Designing a minibinder against ribonuclease VapC

The target is ribonuclease VapC from Micrococcales: MSDVPVVYVDTSALGALLVAQAETDALLDWLGRAPARLVSSDLLETELRRLAVREERDQAKVSALLDGVSLAALDRAAYRSAGLLPLPHLRTLDALHLEAALRLDVDAVLTYDNRLGEAARAVGLEVIAPGAVSASHPDSGGREIGGET

The starting binder is: MTEEEKEEELAEVFHEDPPEELEYFARVMRRFVKYYDDLKAVERHNRGAARAAEERGDELEELARVYRRLAEEARRRQ

This is the structural model for those sequences.
Amino acid sequence: MSDVPVVYVDTSALGALLVAQAETDALLDWLGRAPARLVSSDLLETELRRLAVREERDQAKVSALLDGVSLAALDRAAYRSAGLLPLPHLRTLDALHLEAALRLDVDAVLTYDNRLGEAARAVGLEVIAPGAVSASHPDSGGREIGGET
Amino acid sequence: MTEEEKEEELAEVFHEDPPEELEYFARVMRRFVKYYDDLKAVERHNRGAARAAEERGDELEELARVYRRLAEEARRRQ
């Protein structure tokens, strides 16, 4: 009964439904065919409402998009743990997203943000990015993988 | 910083947390250890990259041990 995948969604993904991107159609197709429980943190709402302000989009549209996502609050322990994640180049907002995904025990992360995607893979989470071109880059520079600190 | 110094520092940060929180974060450190172990294997013919991955994995294994000991201490305080 609880085998529906739990998928953490960030602003780069849900924002593509607010402001059309090259990947929007692929994302809509994925959402239409993949049964998934979409989760995120309260950070997502802040970021989406800020995006709507910047792009002059309807806040009612943001509310409608958020109705499809279960949002978790992050308490002080979560903020502290996010700050302690051992990825020295992970930016603050991405650290909060990754920490939320870990606490929610998600199966995958739906994101078009390369930094968050790389960090999610580093903790063994699947990354979903329908239609993303960068996910299919040739591996001609295979030496780069070991250089992260 | 020695493992003991790291433990003292993190004990101050987590002095009021329940042991479950510390156990959780120890598991997170082990997920990163697995990542760097896999990376070391992938980069086995690039000695610089393999060494860097090994050093990161060793550091995270140390952190995993530290968080487990802090969890034990938290449990004794309850």
């Amino acid at each position: 009964m609880s085998d529906v995948p739990v998928v953490y969604v960030d602003t780069s993904a849900l924002g593509a439904l607010l402001v059309a991107q090259a990947e929007t159609d692929a994302l809509l197709d994925w959402l239409g065919r993949a049964p998934a429980r979409l989760v995120s943190s309260d950070l997502l709402e802040t970021e989406l409402r800020r995006l709507a302000v910047r792009e002059e989009r309807d806040q009612a549209k943001v509310s409608a998009l958020l109705d499809g996502v279960s949002l978790a609050a992050l308490d002080r322990a979560a903020y502290r743990s996010a700050g302690l994640l051992p990825l020295p180049h992970l930016r603050t907002l991405d650290a909060l997203h990754l920490e939320a995904a870990l606490r929610l025990d998600v199966d995958a992360v739906l994101t078009y943000d390369n930094r968050l995607g790389e960090a999610a893979r580093a903790v063994g989470l699947e990354v979903i990015a329908p239609g993303a071109v960068s996910a299919s880059h040739p591996d001609s520079g295979g030496r780069e993988i070991g250089g992260e600190t | 910083m020695t493992e003991e110094e790291k433990e003292e520092e993190l004990a101050e940060v987590f002095h009021e947390d329940p042991p479950e929180e510390l156990e959780y974060f120890a598991r997170v450190m082990r997920r990163f250890v697995k990542y760097y172990d896999d990376l070391k294997a992938v980069e086995r013919h690039n000695r610089g990259a393999a060494r860097a991955a090994e050093e990161r994995g060793d550091e995270l294994e140390e952190l995993a041990r530290v968080y487990r000991r802090l969890a034990e201490e938290a449990r004794r305080r309850q």

All structures and outcomes here are computed predictions, and none has been confirmed by experiment.

Trial 1 makes Phe32→Leu and Glu43→Tyr in the starting binder, the first parent. Phe32, in helix 2, lies against the target's Pro86, Leu87, Ala122 and Val123; Glu43, in helix 3, has no lasting contact. The prediction is a worse binder, with no reliable placement on the target. Leucine may fill this hydrophobic patch less fully, though either change could be responsible.

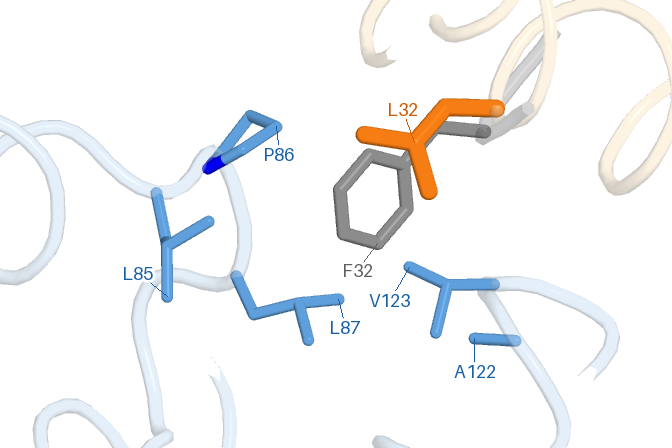
Phe32→Leu overlaid on the parent's pose near target Pro86, Leu87 and Val123, with the old side chain gray, the new one orange and target residues blue. Only one of the repeated predictions is pictured each time, with dashes for its possible hydrogen bonds; the text follows the consensus of the predictions, so the two can differ.

Trial 2 combines Met29→Ile, Phe32→Asn and Glu43→Ser. Met29, also in helix 2, rests on the target's Pro86 beside Phe32. With these changes, the modelled complex seems more loosely bound, and its arrangement is uncertain. A small polar asparagine is probably a poor substitute for a ring among nonpolar neighbours.

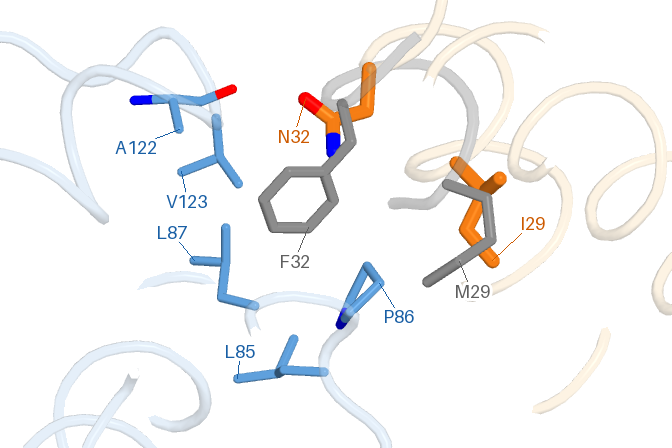
Phe32→Asn and Met29→Ile overlaid on the parent's pose near target Pro86 and Val123.

Trial 3 makes Tyr36→Ile and Leu39→Met in the loop after helix 2. Tyr36 grazes the target's Leu87, while Leu39 makes no regular contact. The predicted effect is a probable impairment. No dependable pose emerges, and so little original contact leaves the cause unclear.

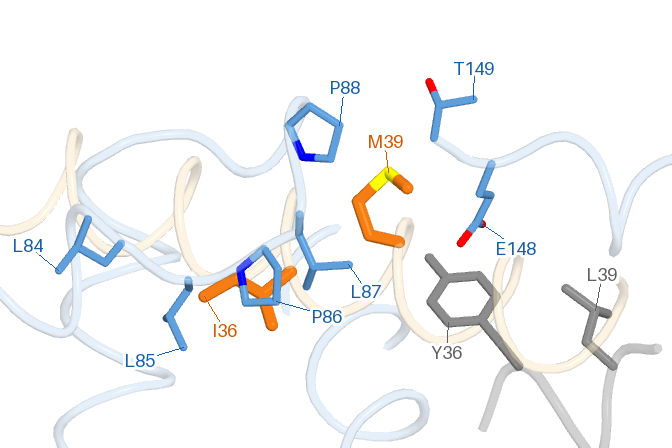
Tyr36→Ile and Leu39→Met overlaid on the parent's pose near target Leu87 and Pro88.

Trial 4 pairs Val13→Asp with Arg56→Asn. Val13, in helix 1, leans on the target's Arg80 and forms a backbone hydrogen bond to it; Arg56, in helix 3, hydrogen-bonds to the backbone of target Pro86. The result is a worse predicted binder that cannot be placed with confidence. Aspartate gives up a nonpolar surface, and asparagine may be too short to replace arginine's bond.

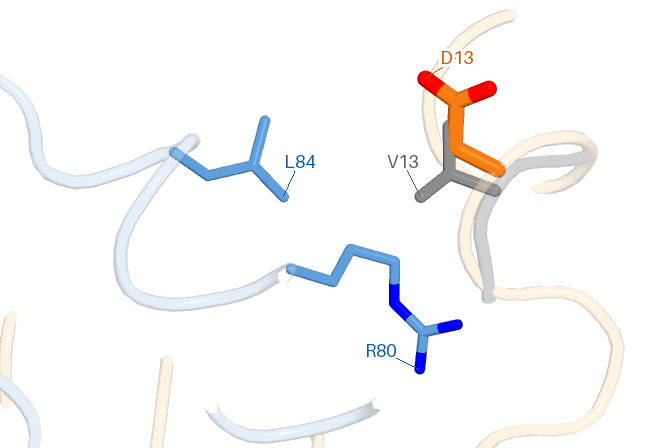
Val13→Asp overlaid on the parent's pose near target Arg80 and Leu84.

Trial 5 makes Leu39→Tyr and, in helix 3, Ala49→His. Neither old residue consistently touches the target. With both, the computed complex seems more loosely bound and has no trustworthy pose. The contacts do not explain why.

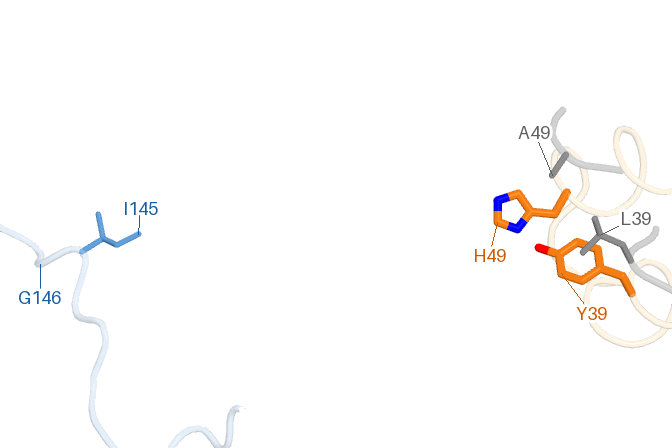
Leu39→Tyr and Ala49→His, with target Ile145 and Gly146.

Trial 6 tests Phe14→Met and Leu60→Phe. Phe14, in helix 1, lies against the target's Arg80 and Leu84, and the loop residue Leu60 meets target Pro86. The prediction is a probable impairment, with the binder's position unresolved. Both replacements are hydrophobic, so shape may matter as well as chemistry.

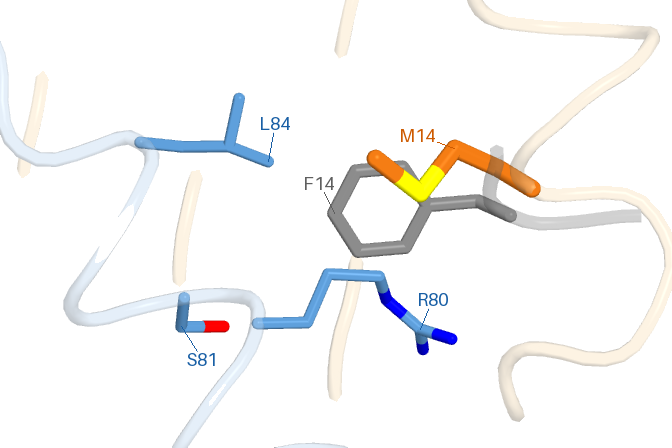
Phe14→Met overlaid on the parent's pose near target Arg80, Ser81 and Leu84.

Trial 7 brings together Leu10→Ala, Asp17→Asn and Glu43→Tyr. Only Asp17, in the loop after helix 1, has a steady contact, a salt bridge to the target's Arg80. This is predicted to be a worse binder, without a convincing pose. Asparagine cannot form that bridge, but the other two changes could equally be the cause.

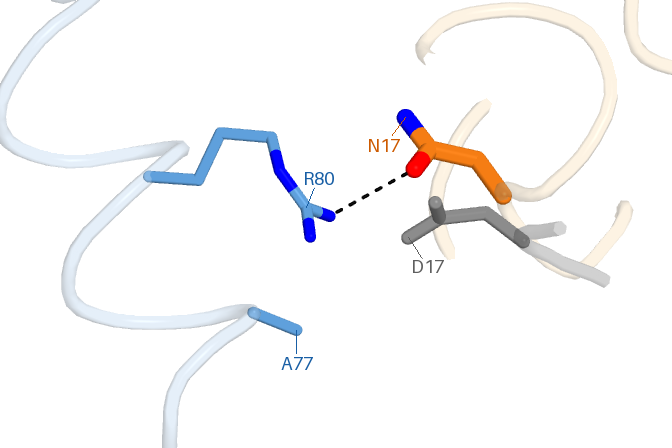
Asp17→Asn, with target Ala77 and Arg80.

Trial 8 makes Met29→Leu, Phe32→Tyr and Leu39→Glu. The first two old residues share the target's Pro86, and Leu39 lies outside the steady interface. With this set, the predicted complex seems more loosely bound, and its geometry is doubtful. Tyrosine keeps the ring, but its hydroxyl may sit poorly in a nonpolar patch. None of the changes so far is kept.

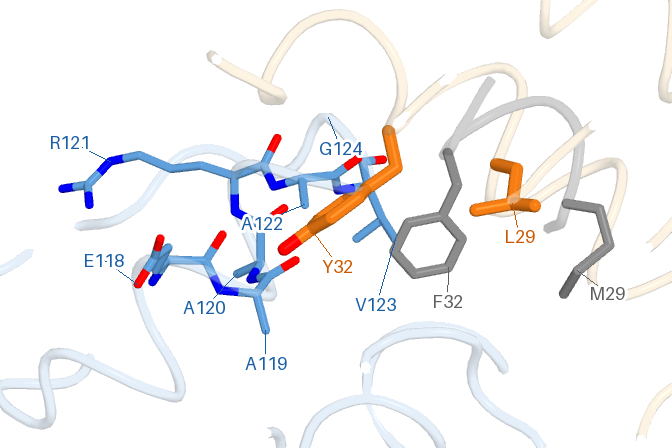
Phe32→Tyr and Met29→Leu overlaid on the parent's pose near target Ala122 and Val123.

Trial 9 makes Tyr36→Ala and Asn46→Leu. Tyr36 only brushes the target's Leu87, and Asn46, in helix 3, has no regular partner. The prediction is a probable improvement, and a large one, so this becomes the parent. Ala36 just reaches target Ala122, Leu46 stays out of contact, and the binder shifts. Binder Val13, Glu21 and Phe32 gain packing against target Leu84, Ala77 and Leu85, respectively. Binder Val13 and Phe14 stop packing against target Arg80, and binder Tyr24 leaves target Leu102. A small residue at 36 may let the binder settle differently, although Leu46 could also contribute.

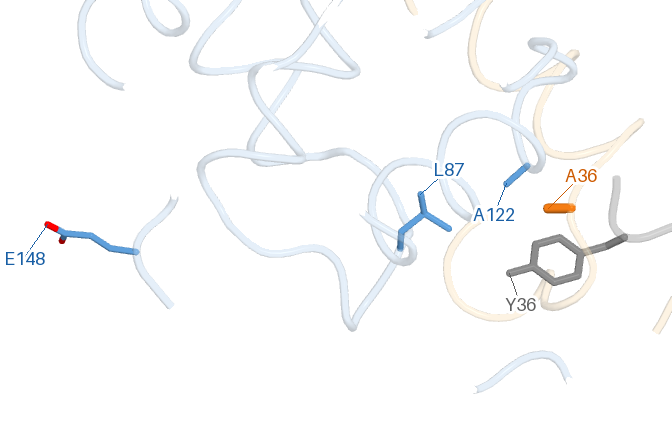
Tyr36→Ala, with target Leu87 and Ala122.

Trial 10 combines Glu21→Tyr, Arg31→Lys and Ala36→Val. In helix 2, Glu21 touches the target's Ala77 and forms a salt bridge with its Arg103, while Arg31 lies on target Leu102 and Val123 and hydrogen-bonds to the latter's backbone. Ala36 skims target Ala122. The outcome is a far worse predicted binder, with no reliable placement. Losing Glu21's charge or Arg31's reach could matter, as could crowding by valine.

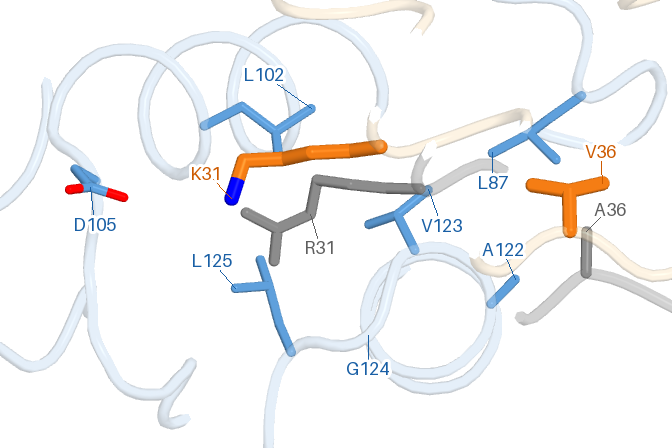
Arg31→Lys and Ala36→Val, with target Leu102, Ala122 and Val123.

Trial 11 makes His15→Arg and Asp17→Met. His15, in helix 1, has no lasting contact, and Asp17 still pairs with the target's Arg80. With these changes, the modelled complex seems more tightly bound, and it becomes the parent. Arg15 makes no steady contact, but Met17 lies against Arg80. Binder Glu21 moves its salt bridge from target Arg103 to Arg80, and binder Phe25 gains packing on target Leu84. Binder Val13 loses its bond to Arg80, and binder His45 its packing on Leu84. A charge at 17 thus looks dispensable; methionine may add packing that asparagine could not.

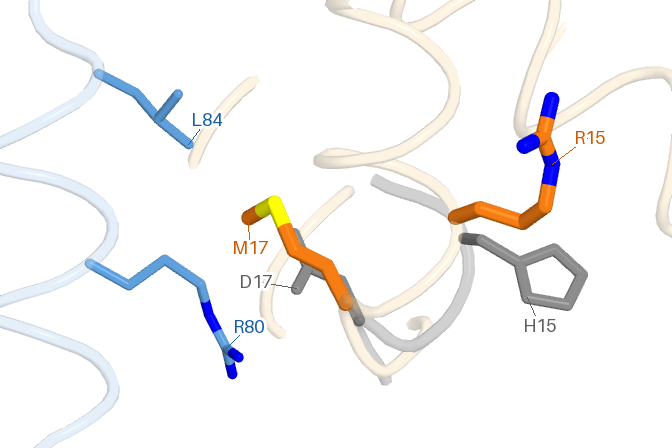
Asp17→Met and His15→Arg, with target Arg80 and Leu84.

Trial 12 tests Phe14→Ile and Val28→Tyr. Phe14 now only grazes the target's Leu84, while Val28, in helix 2, sits against target Leu102. The computed effect is a probable impairment, a large one, and no dependable pose is found. Tyrosine may be too bulky for valine's space, though both trials replacing Phe14 have fared poorly.

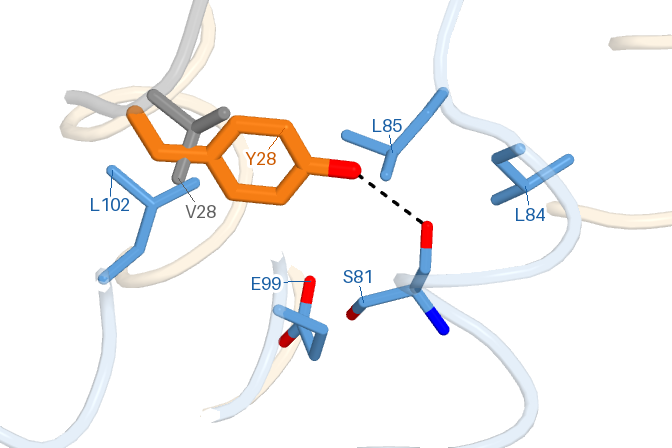
Val28→Tyr, with target Leu85, Glu99 and Leu102.

Trial 13 makes Pro19→Arg, Gly48→Ala and Ala71→Gly, in helices 2, 3 and 4. None of these positions regularly touches the target. The prediction is a better binder, which becomes the parent. The new residues also stay out of contact, but binder Met17 gains target Leu84 and binder Ala41 gains target Pro88. The benefit is presumably indirect, perhaps from alanine steadying helix 3, but no change is tested alone.

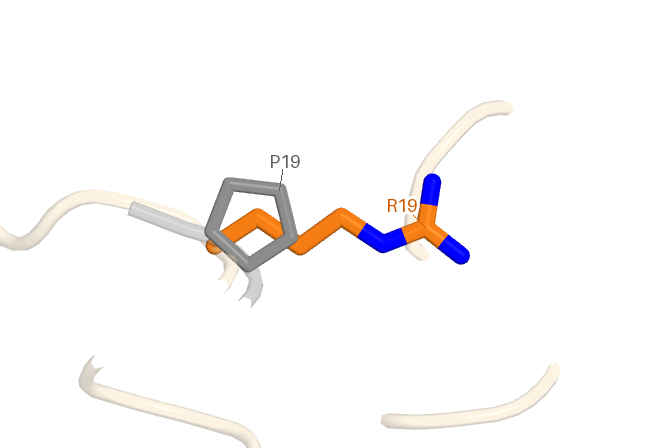
Pro19→Arg, with no target residue near enough to show.

Trial 14 pairs Val13→Trp with His45→Tyr. Val13 rests on the target's Leu84; His45, in helix 3, hydrogen-bonds to that leucine's backbone and touches target Pro86. With both changes, the predicted complex seems much more loosely bound. Tyr45 keeps those contacts and adds packing on Leu84, but Trp13 has no steady partner. Binder Met17 and Ala41 lose their recent gains, Glu21 swings back from target Arg80 to Arg103, and Arg31 gains a salt bridge to target Asp105. The larger rings may disturb the fit around Leu84.

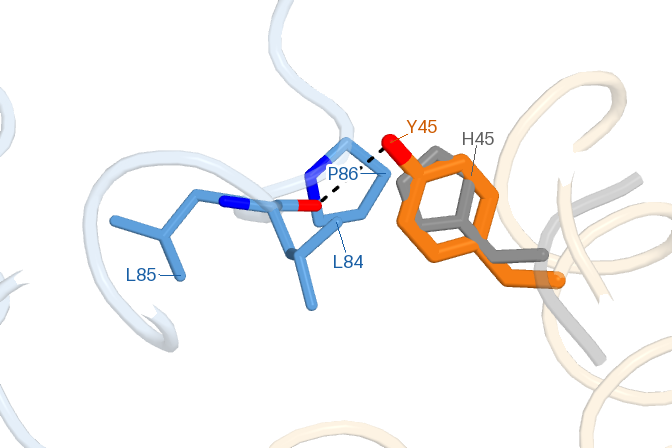
His45→Tyr, with target Leu84, Leu85 and Pro86.

Trial 15 makes Tyr24→Thr, Phe32→Ser and Tyr35→Asn along helix 2. Tyr24 hydrogen-bonds to the target's Glu99 and lies against it and Arg103. Phe32 spans target Leu85, Pro86, Leu87, Ala122 and Val123, and Tyr35 covers target Val123 and Gly124. The prediction is a probable impairment, and a severe one, with the pose unresolved. Three small polar side chains likely cannot replace the rings' packing.

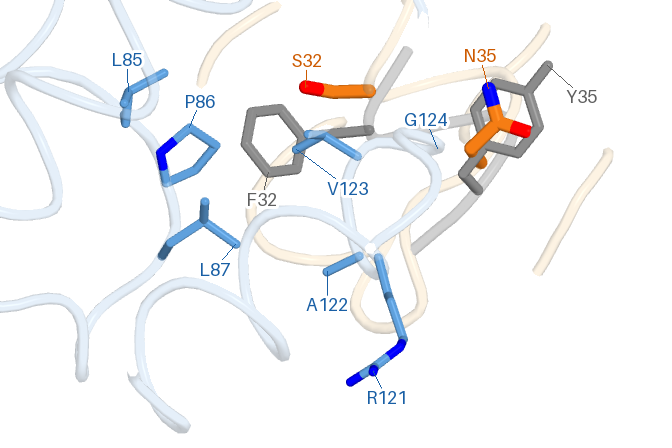
Phe32→Ser and Tyr35→Asn, with target Pro86, Ala122, Val123 and Gly124.

Trial 16 makes Tyr24→Ala and Tyr35→Leu, changing the rings that meet the target's Glu99 and Arg103, and its Val123 and Gly124. The result is a far worse predicted binder. Leu35 keeps both partners, whereas Ala24 loses the hydrogen bond and only brushes Arg103. Binder Met17, Arg31 and Phe32 each lose some packing, while Phe14, Phe25 and His45 gain some. The missing ring at 24 is a plausible cause, but Leu35 is not cleared.

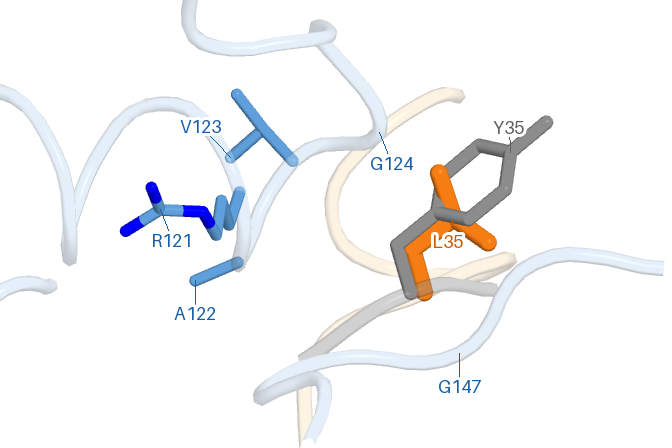
Tyr35→Leu, with target Ala122, Val123 and Gly124.

Trial 17 pairs Phe25→Thr with Tyr35→Leu. Phe25, in helix 2, lies on the target's Leu84, and Tyr35 on its Val123 and Gly124. With this pair, the modelled complex seems much more loosely bound. Thr25 only grazes target Ser81, and Leu35 moves onto Ala122 and Val123. Among other shifts, binder Met17 leaves target Leu84 and Glu21 trades target Arg80 for Arg103. Uncovering Leu84 is probably costly, though the leucine shared with trial 16 may also hurt.

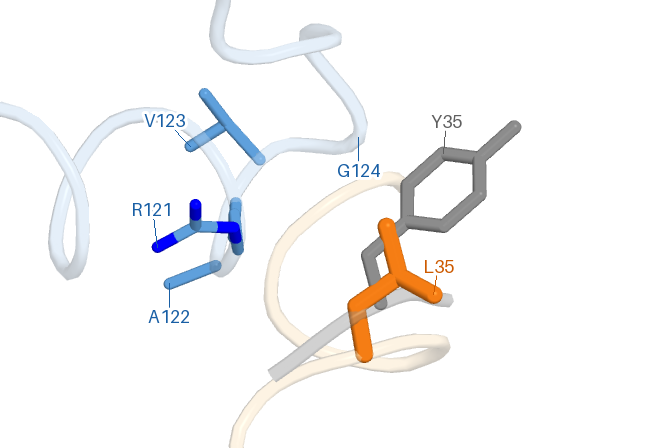
Tyr35→Leu, with target Arg121, Ala122 and Val123.

The best design is the one from trial 13, carrying His15→Arg, Asp17→Met, Pro19→Arg, Tyr36→Ala, Asn46→Leu, Gly48→Ala and Ala71→Gly. It is predicted to bind far better than the start, with a confidently modelled interface.

Its sequence is: MTEEEKEEELAEVFREMPREELEYFARVMRRFVKYADDLKAVERHLRAAARAAEERGDELEELARVYRRLGEEARRRQ

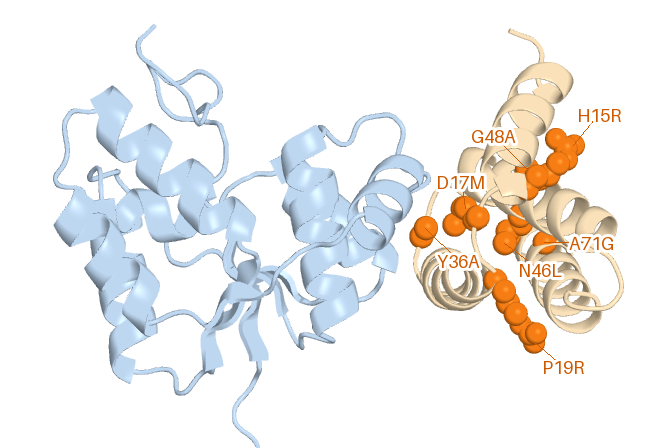
The final complex, with the target pale blue, the binder pale orange and side chains that differ from the start as orange spheres.

The predictions favor a largely hydrophobic interface carried by the binder's helix 2. Phe32 covers the patch formed by target Leu85, Pro86, Leu87, Ala122 and Val123, flanked by binder Met29 and Tyr35, with a compact Val28 on target Leu102. Target Leu84 suits nonpolar partners at binder Val13, Met17 and Phe25. From helix 3, Ala41, Val42 and His45 gather on target Pro86.

The favored polar contacts join binder Glu21 to target Arg80, Tyr24 to target Glu99, and Arg31 and His45 to the target's backbone at Val123 and Leu84. A small residue is favored at binder position 36, where alanine ends up hydrogen-bonded, backbone to backbone, with target Ala122. The predictions argue against shrinking the rings at binder positions 24, 25, 32 and 35, or adding bulk at 13, 28 and 36, though each warning comes from changes made in combination.